# A nanobody against a DUF5678 domain-containing protein

The target is a DUF5678 domain-containing protein from Cyanophyceae.

Target sequence: MSMSEISVEELAGILEKDNQWLADHYDDLIQKYPGKTVAIENGEVVAVGNDYGDVYRPFLKEKRLVMPLVVEVPHPDDRHDGVLLSFR

Starting nanobody, numbered sequentially rather than by an antibody scheme: QVQLVESGGGLVQAGGSLRLSCAASGSISILDPMGWYRQAPGKQRELVAAINWQGLTAYADSVKGRFTISRDNAKNTVYLQMNSLKPGDTAVYYCNLLELGSRGYVHYWGQGTQVTVSS

A model of the two together, with the target as the first chain:
């Protein structure tokens, strides 16, 4: 059966890689995709949208053990109105 | 806010069988995969089997053909049927739930249940 061909070692590695990738690139996501929602898999942004559900929903139709990381990227402008952004 | 409770461990002779259960409660999504890890003394915890909401499974090579993971979504419970047990299967078995968090995947763990396989 095709489902029994996925090794748990491959899966565990992908999960840790993507967690580490997100930690390392979170600031880059804010610069590149402010206010967007992104999906991350295998160290790559694989989808971009405006809404968590719109990014997430297509993956529910795929045959996959684990959903990609879907991250709502903050918009830096949310902080401009009340606080000098860079720096005090 | 997620609690996992394992049961079904014990002492069994080589070649025997055990069935582990893990009940999940709290704020859980059916889309969060669940699975079993194990840790033998002096070794790192390793993923043994996982299952998701579609019933798709993955297994460590060392247990393929001997262990079967299944899930009862109505009860938020996963099971691990362990057949043809070997002394090398001796470990503490931990239930796991993998949540999609705001900053990455987040693991939740049970307290563990001991499985001891005697020769």
């Amino acid at each position: 059966m095709s489902m029994s061909e996925i090794s748990v070692e491959e899966l565990a590695g992908i999960l840790e890689k993507d967690n580490q990738w997100l930690a390392d690139h979170y600031d880059d996501l804010i610069q590149k995709y402010p206010g967007k929602t992104v999906a991350i898999e295998n160290g790559e942004v694989v989808a971009v949208g405006n809404d968590y559900g719109d990014v997430y929903r297509p993956f529910l139709k795929e045959k996959r053990l684990v959903m990609p990381l879907v991250v709502e990227v903050p918009h830096p402008d949310d902080r401009h109105d009340g606080v000098l952004l860079s720096f005090r | 806010q997620v609690q996992l409770v394992e049961s079904g461990g014990g002492l069994v002779q080589a070649g025997g069988s055990l069935r582990l259960s893990c009940a999940a409660s709290g704020s859980i999504s059916i889309l969060d995969p669940m699975g079993w890890y194990r840790q033998a003394p002096g070794k790192q915890r390793e993923l043994v089997a996982a299952i998701n909401w579609q019933g798709l499974t993955a297994y460590a090579d060392s247990v393929k053909g001997r262990f079967t993971i299944s899930r009862d979504n109505a009860k938020n419970t996963v099971y691990l049927q362990m057949n043809s047990l070997k002394p090398g299967d001796t470990a503490v078995y931990y239930c796991n739930l993998l949540e999609l968090g705001s900053r990455g995947y987040v693991h939740y763990w049970g307290q563990g249940t001991q499985v001891t396989v005697s020769s």

All structures and outcomes here come from computation, not from experiment.

## CDR2 and CDR3

The first design makes the binder swaps W53P+G55D+T57E+Y105D. W53 rests on target L60, G55 has no steady contact, and T57 grazes target L65. Y105 lies against target L15, N19, V66 and L69, with hydrogen bonds to N19 and the backbone of M67 and L69. This binder is predicted to fall far below the reference, the best design so far, which is still the starting nanobody. No reliable pose emerges, plausibly because two aromatic rings leave largely hydrophobic sites.

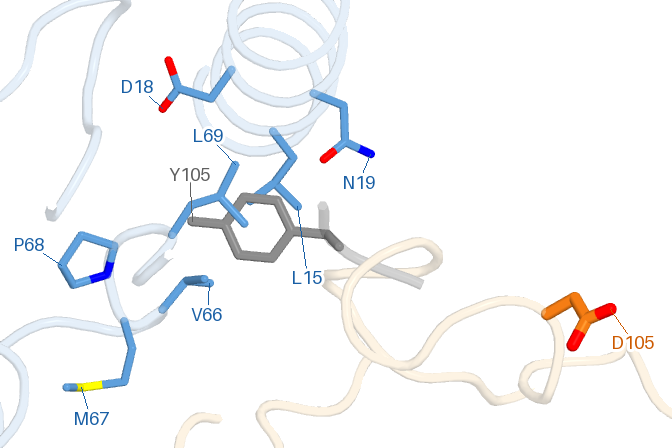
Y105D laid onto the earlier pose near target L15, N19 and L69, with the old side chain gray, the new one orange and target residues blue. Throughout, dashed lines are the polar contacts of just the one model drawn; the text counts only contacts that most of the models share.

Next comes A58E+Y105W, replacing that same tyrosine and an alanine that brushes target V8 and L65. With these swaps in place, the modelled binder appears to underperform the reference badly. Its placement is uncertain, though a glutamate may be unwelcome beside those nonpolar residues.

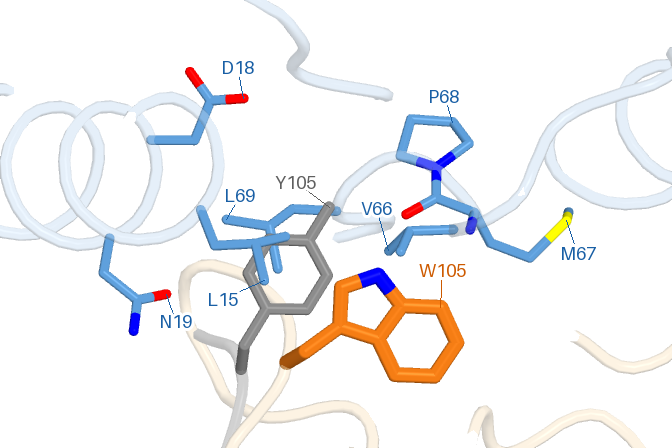
Y105W laid onto the earlier pose near target L15, D18 and N19.

A58S+R103P changes A58 again, along with an arginine that lightly touches target L22 and Y26. If these swaps are made, the binder is expected to bind much worse. It finds no dependable pose, and such faint original contacts do not explain why.

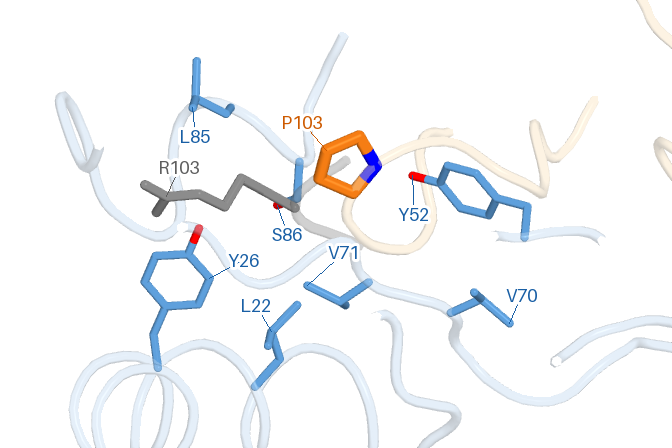
R103P with target L22 and Y26.

I51E+N52L+G104S+Y105H alters both loops. Binder N52 packs against target L65 and hydrogen-bonds to the backbone of R64 and L65. I51 skims target L65, G104 skims N19, L22 and L69, and Y105 sits as before. The mutant should, by prediction, bind far less avidly than the reference. Its pose is unresolved, perhaps partly because leucine cannot make asparagine's side-chain hydrogen bonds.

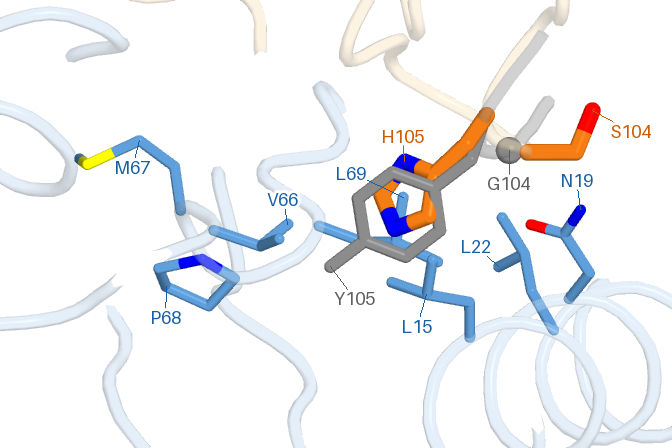
Y105H+G104S laid onto the earlier pose near target N19, L22 and L69.

## CDR3 and the target helices

L100P+R103L+Y105W stays within CDR3, where L100 grazes target Y52 and Y56, R103 grazes L22 and Y26, and Y105 covers the patch around L15. This binder is predicted to outbind the reference, and it becomes the new one.

W105 keeps the tyrosine's packing partners and the backbone hydrogen bond to target N19. It loses the bonds to the M67 and L69 backbone, but adds packing on D18, M67 and P68 and a hydrogen bond to D18. L103 settles against target Y26, while P100 makes only light contact. A broader ring and an added nonpolar contact probably help, though no swap is isolated. Since Y105W also appeared with A58E, suspicion for that earlier loss falls on the glutamate.

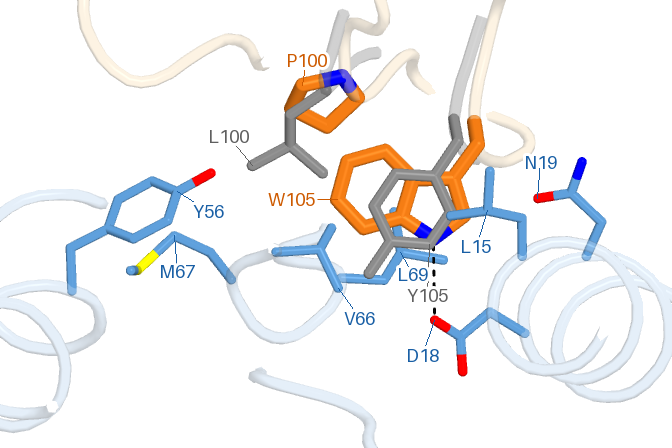
Y105W+L100P with target L15, D18, N19 and Y56.

In Q54D+A58F+G104Y, the glutamine being replaced hydrogen-bonds to the target backbone at L60, E62 and R64. A58 and G104 only brush the target. With these swaps, the binder appears in the model to trail the reference by a wide margin. No trustworthy pose results. Aspartate cannot donate hydrogen bonds to backbone carbonyls, and the two rings may lack room.

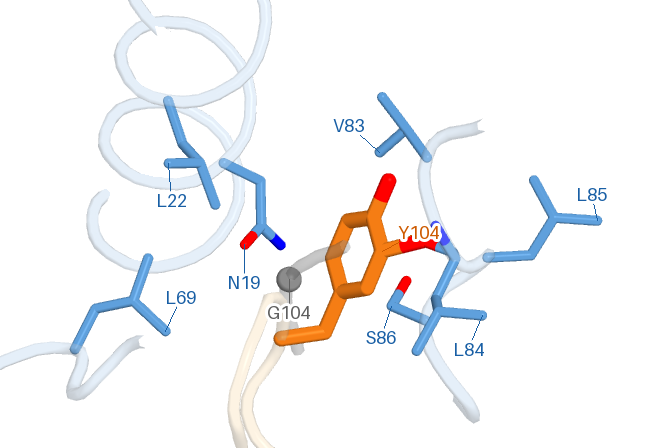
G104Y with target N19, L22 and L69.

P33A+W53D+P100V replaces the tryptophan on target L60 and two prolines, P33 grazing target L65 and P100 grazing Y56, L69 and V70. If this is done, predicted binding becomes much worse. The complex is poorly defined, and as with W53P, uncovering target L60 is a plausible cause.

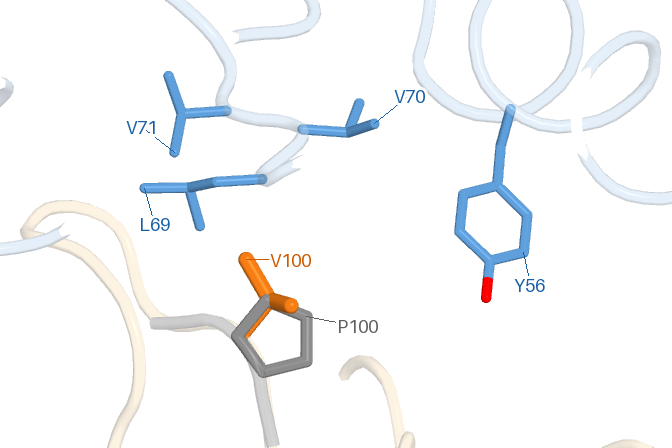
P100V with target Y56, L69 and V70.

## The target's 62–68 loop and its surroundings

N52K+A58G+S102V+G104K changes the asparagine bonded to this loop's backbone, the lightly touching A58 and G104, and S102, which skims target L22, Y26 and V71. The mutant is expected to bind far less avidly than the reference. It has no settled pose. Lysine may be too long to reproduce the hydrogen bonds of N52.

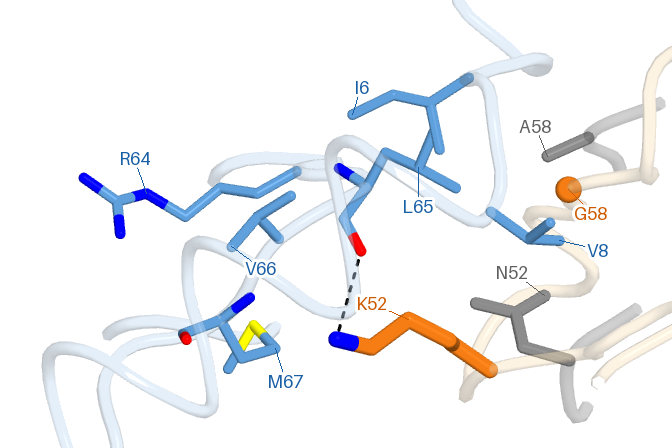
N52K+A58G with target V8, R64 and L65.

Q54Y+S102M+W105M replaces the backbone-bonding Q54, the peripheral S102 and the tryptophan spanning target L15 to L69. This binder is predicted to underperform the reference severely, and it cannot be placed with confidence. Methionine offers neither a flat ring nor a donor for target D18, and tyrosine may not fit the bonding geometry of Q54.

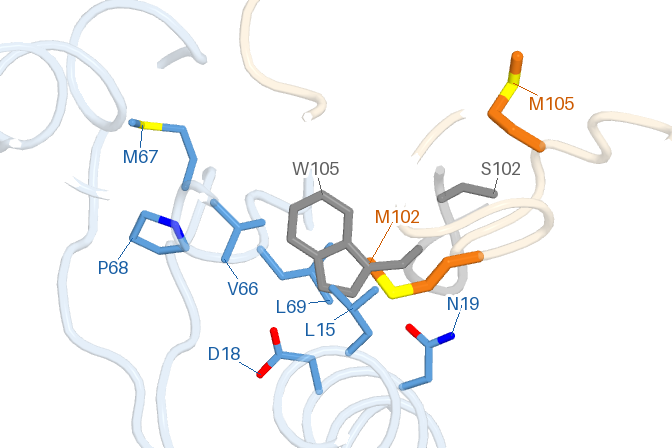
W105M+S102M laid onto the earlier pose near target L15, D18 and L69.

A50S+A58N+S102I involves only light contacts: A50 with target L11 and L65, A58 with I6, V8 and L65, and S102 as before. With these swaps, the computed binder appears far weaker than the reference. No clear pose forms, possibly because polar groups now face a nonpolar surface. Every change at binder position 58 has accompanied a large loss, though never as the only swap.

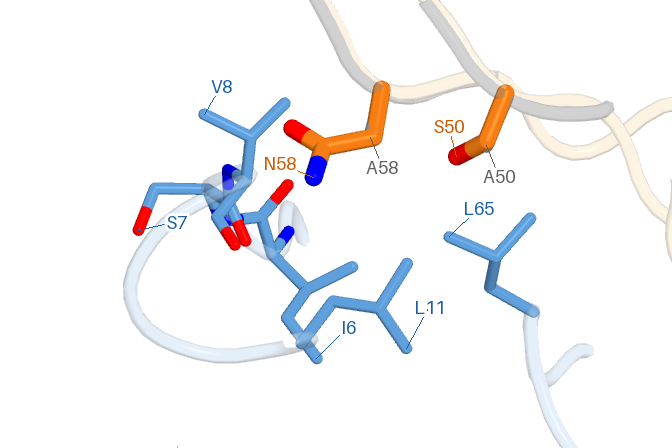
A58N+A50S laid onto the earlier pose near target V8, L11 and L65.

L56M+W105L changes the binder leucine lying along target K63, R64 and L65, together with the tryptophan. If both swaps are made, the binder is expected to bind much worse. The pose is again uncertain. With the methionine result, this suggests that hydrophobicity alone is insufficient at 105, although L56M may contribute.

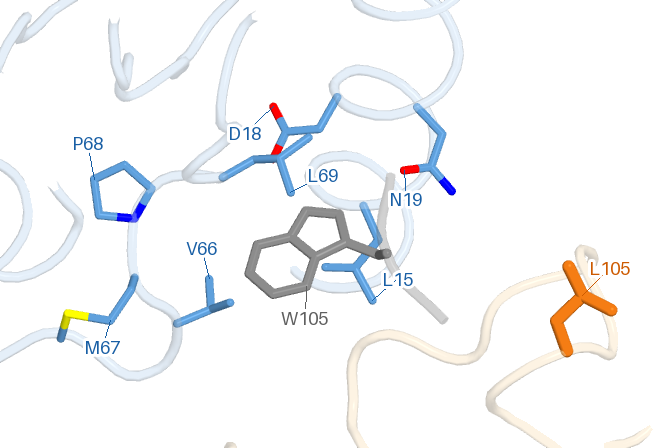
W105L laid onto the earlier pose near target L15, D18 and L69.

## CDR1 and the rim of the interface

P33I+S102P replaces a proline that grazes target L65 and the serine near target L22, Y26 and V71. The mutant should bind more avidly than the reference, by prediction, and takes its place. I33 packs against target V66, while W105 gives up packing on M67 and P68. P102 touches as lightly as serine did. The new nonpolar contact may help, and proline may stiffen CDR3.

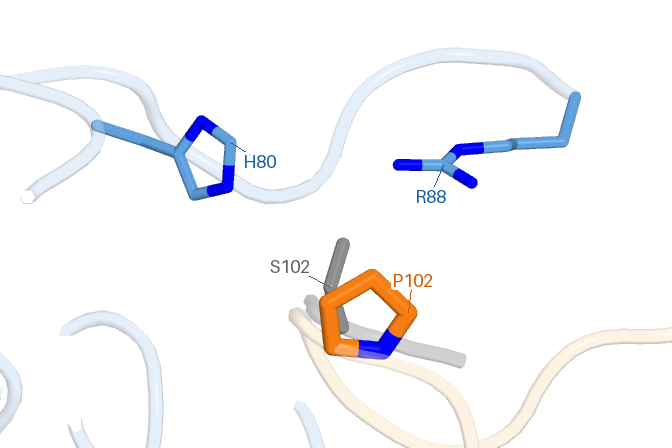
S102P with target H80 and R88.

Y59A+G104F changes a tyrosine that brushes target V8 and the glycine near target N19, L22, L69 and V71. This binder is predicted to fall far short of the reference. A59 still brushes V8, and F104 packs on target N19, F87 and R88, so added contact does not guarantee a gain. Serine, tyrosine and lysine at 104 also accompanied large losses, hinting that the loop needs glycine's small size or flexibility.

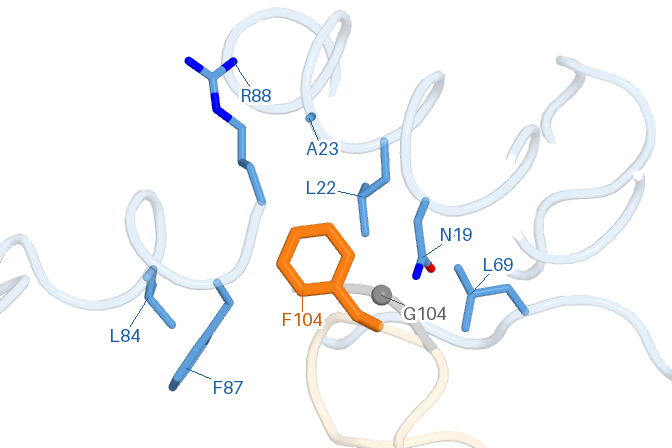
G104F with target N19, F87 and R88.

In S29N+I33L+P102Y, S29 starts out skimming target Y52, I33 lies on V66, and P102 grazes L22, Y26 and V71. With these swaps, the modelled binder appears to underperform the reference. N29 has no steady contact, Y102 touches only lightly, and L33 trades target V66 for L11 and L65. Isoleucine's shape may fit better, or the loss of proline may matter.

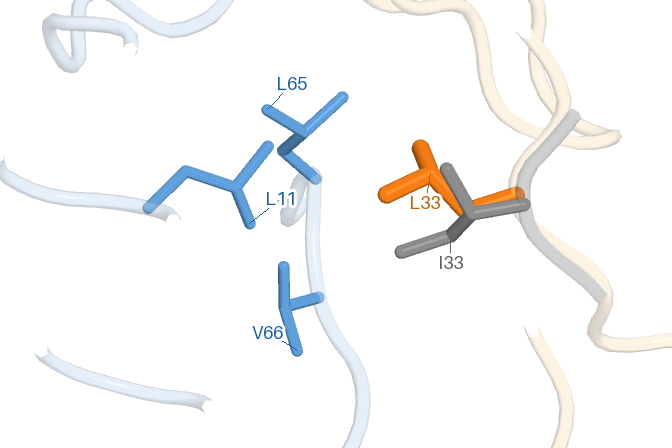
I33L with target L11, L65 and V66.

E99Q+P100N+P102A+W105R reworks CDR3. E99 has no steady partner, P100 now rests on target Y52, P102 touches lightly, and W105 packs around target L15 and bonds to D18 and N19. If these swaps are made, predicted binding is worse. R105 forms a salt bridge with target D18, N100 bonds to the backbone of P68 and V70, and the A102 backbone bonds to Y52. However, L103 leaves target Y26. The polar gains may not repay the lost packing and the two prolines.

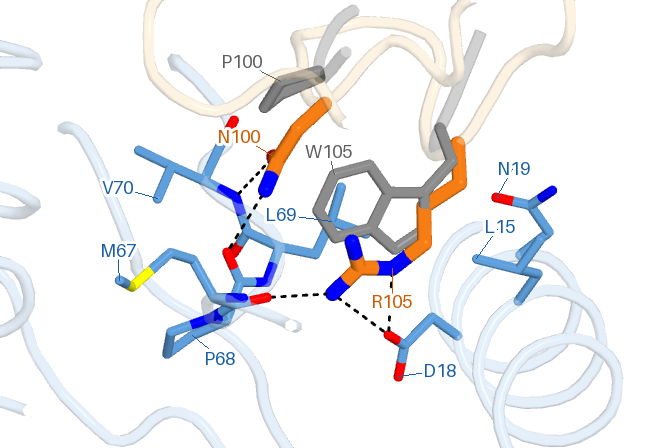
W105R+P100N with target D18, P68 and V70.

L31N+D32N+L98V+E99Q changes L31, which lies on target Y56, L98, which lies on target L15, and two acidic residues without steady contacts. The mutant is expected to bind more avidly than the reference and replaces it. N31 keeps the packing on target Y56 and adds a hydrogen bond to it, while V98 retains L15. Binder Q54 gains packing on target K63, and W105 loses V66. The new bond may help, as may shedding negative charge near an acid-rich target.

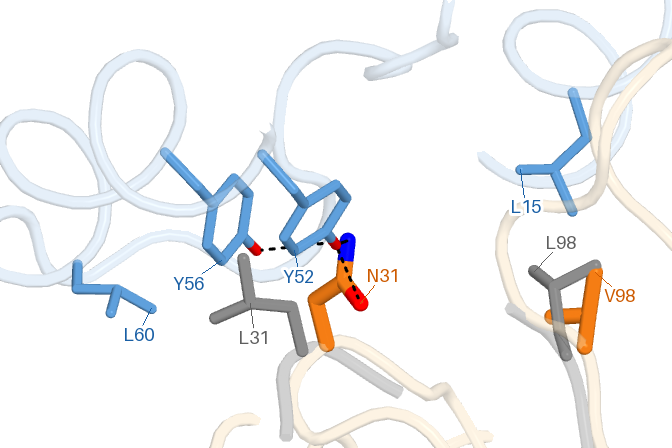
L31N+L98V with target L15 and Y56.

I30V+N52T+Y59F+V98I changes I30, which has no steady contact, N52 on the target R64 and L65 backbone, Y59 near target V8, and V98 on target L15. This binder is predicted to underperform the reference. V30 reaches target Y56, I98 keeps L15, and F59 touches only lightly. T52 retains the bond to target L65 but loses its packing there and the bond to R64, while binder Q54 loses its bond to E62. A weakened hold on this loop is a likely cause.

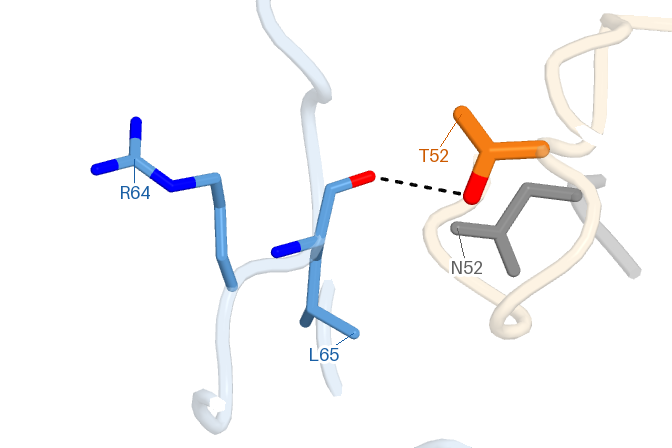
N52T with target R64 and L65.

## The whole interface

The best design carries L31N+D32N+P33I+L98V+E99Q+L100P+S102P+R103L+Y105W. It is predicted to bind far better than the starting nanobody, with a confidently modelled interface.

Its sequence: QVQLVESGGGLVQAGGSLRLSCAASGSISINNIMGWYRQAPGKQRELVAAINWQGLTAYADSVKGRFTISRDNAKNTVYLQMNSLKPGDTAVYYCNLVQPGPLGWVHYWGQGTQVTVSS

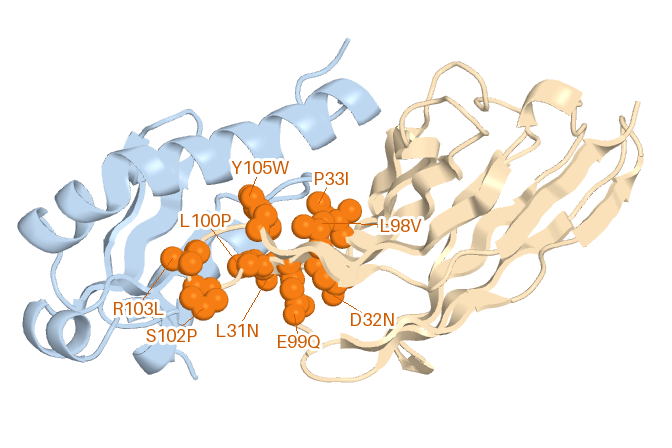
The final complex, with the target pale blue, the binder pale orange and side chains that differ from the start as orange spheres.

The predictions favor a large aromatic hydrogen-bond donor at binder position 105, with tryptophan covering target L15 and L69 and bonding to D18. In CDR2 they favor the amides N52 and Q54 for the target backbone at E62, R64 and L65, flanked by W53 on target L60 and M67 and L56 along K63 to L65.

Nonpolar side chains suit the remaining patches: binder I33 on target V66, L47 on V8 and L11, V98 on L15, and L103 on Y26 and L84. A small polar residue, binder N31, suits target Y56, and the prolines at 100 and 102 may help shape CDR3.

Because swaps always came in groups, the cautions are inferences. The predictions argue against replacing binder A58 or G104, disturbing the CDR2 amides, or giving up the large rings at 53 and 105.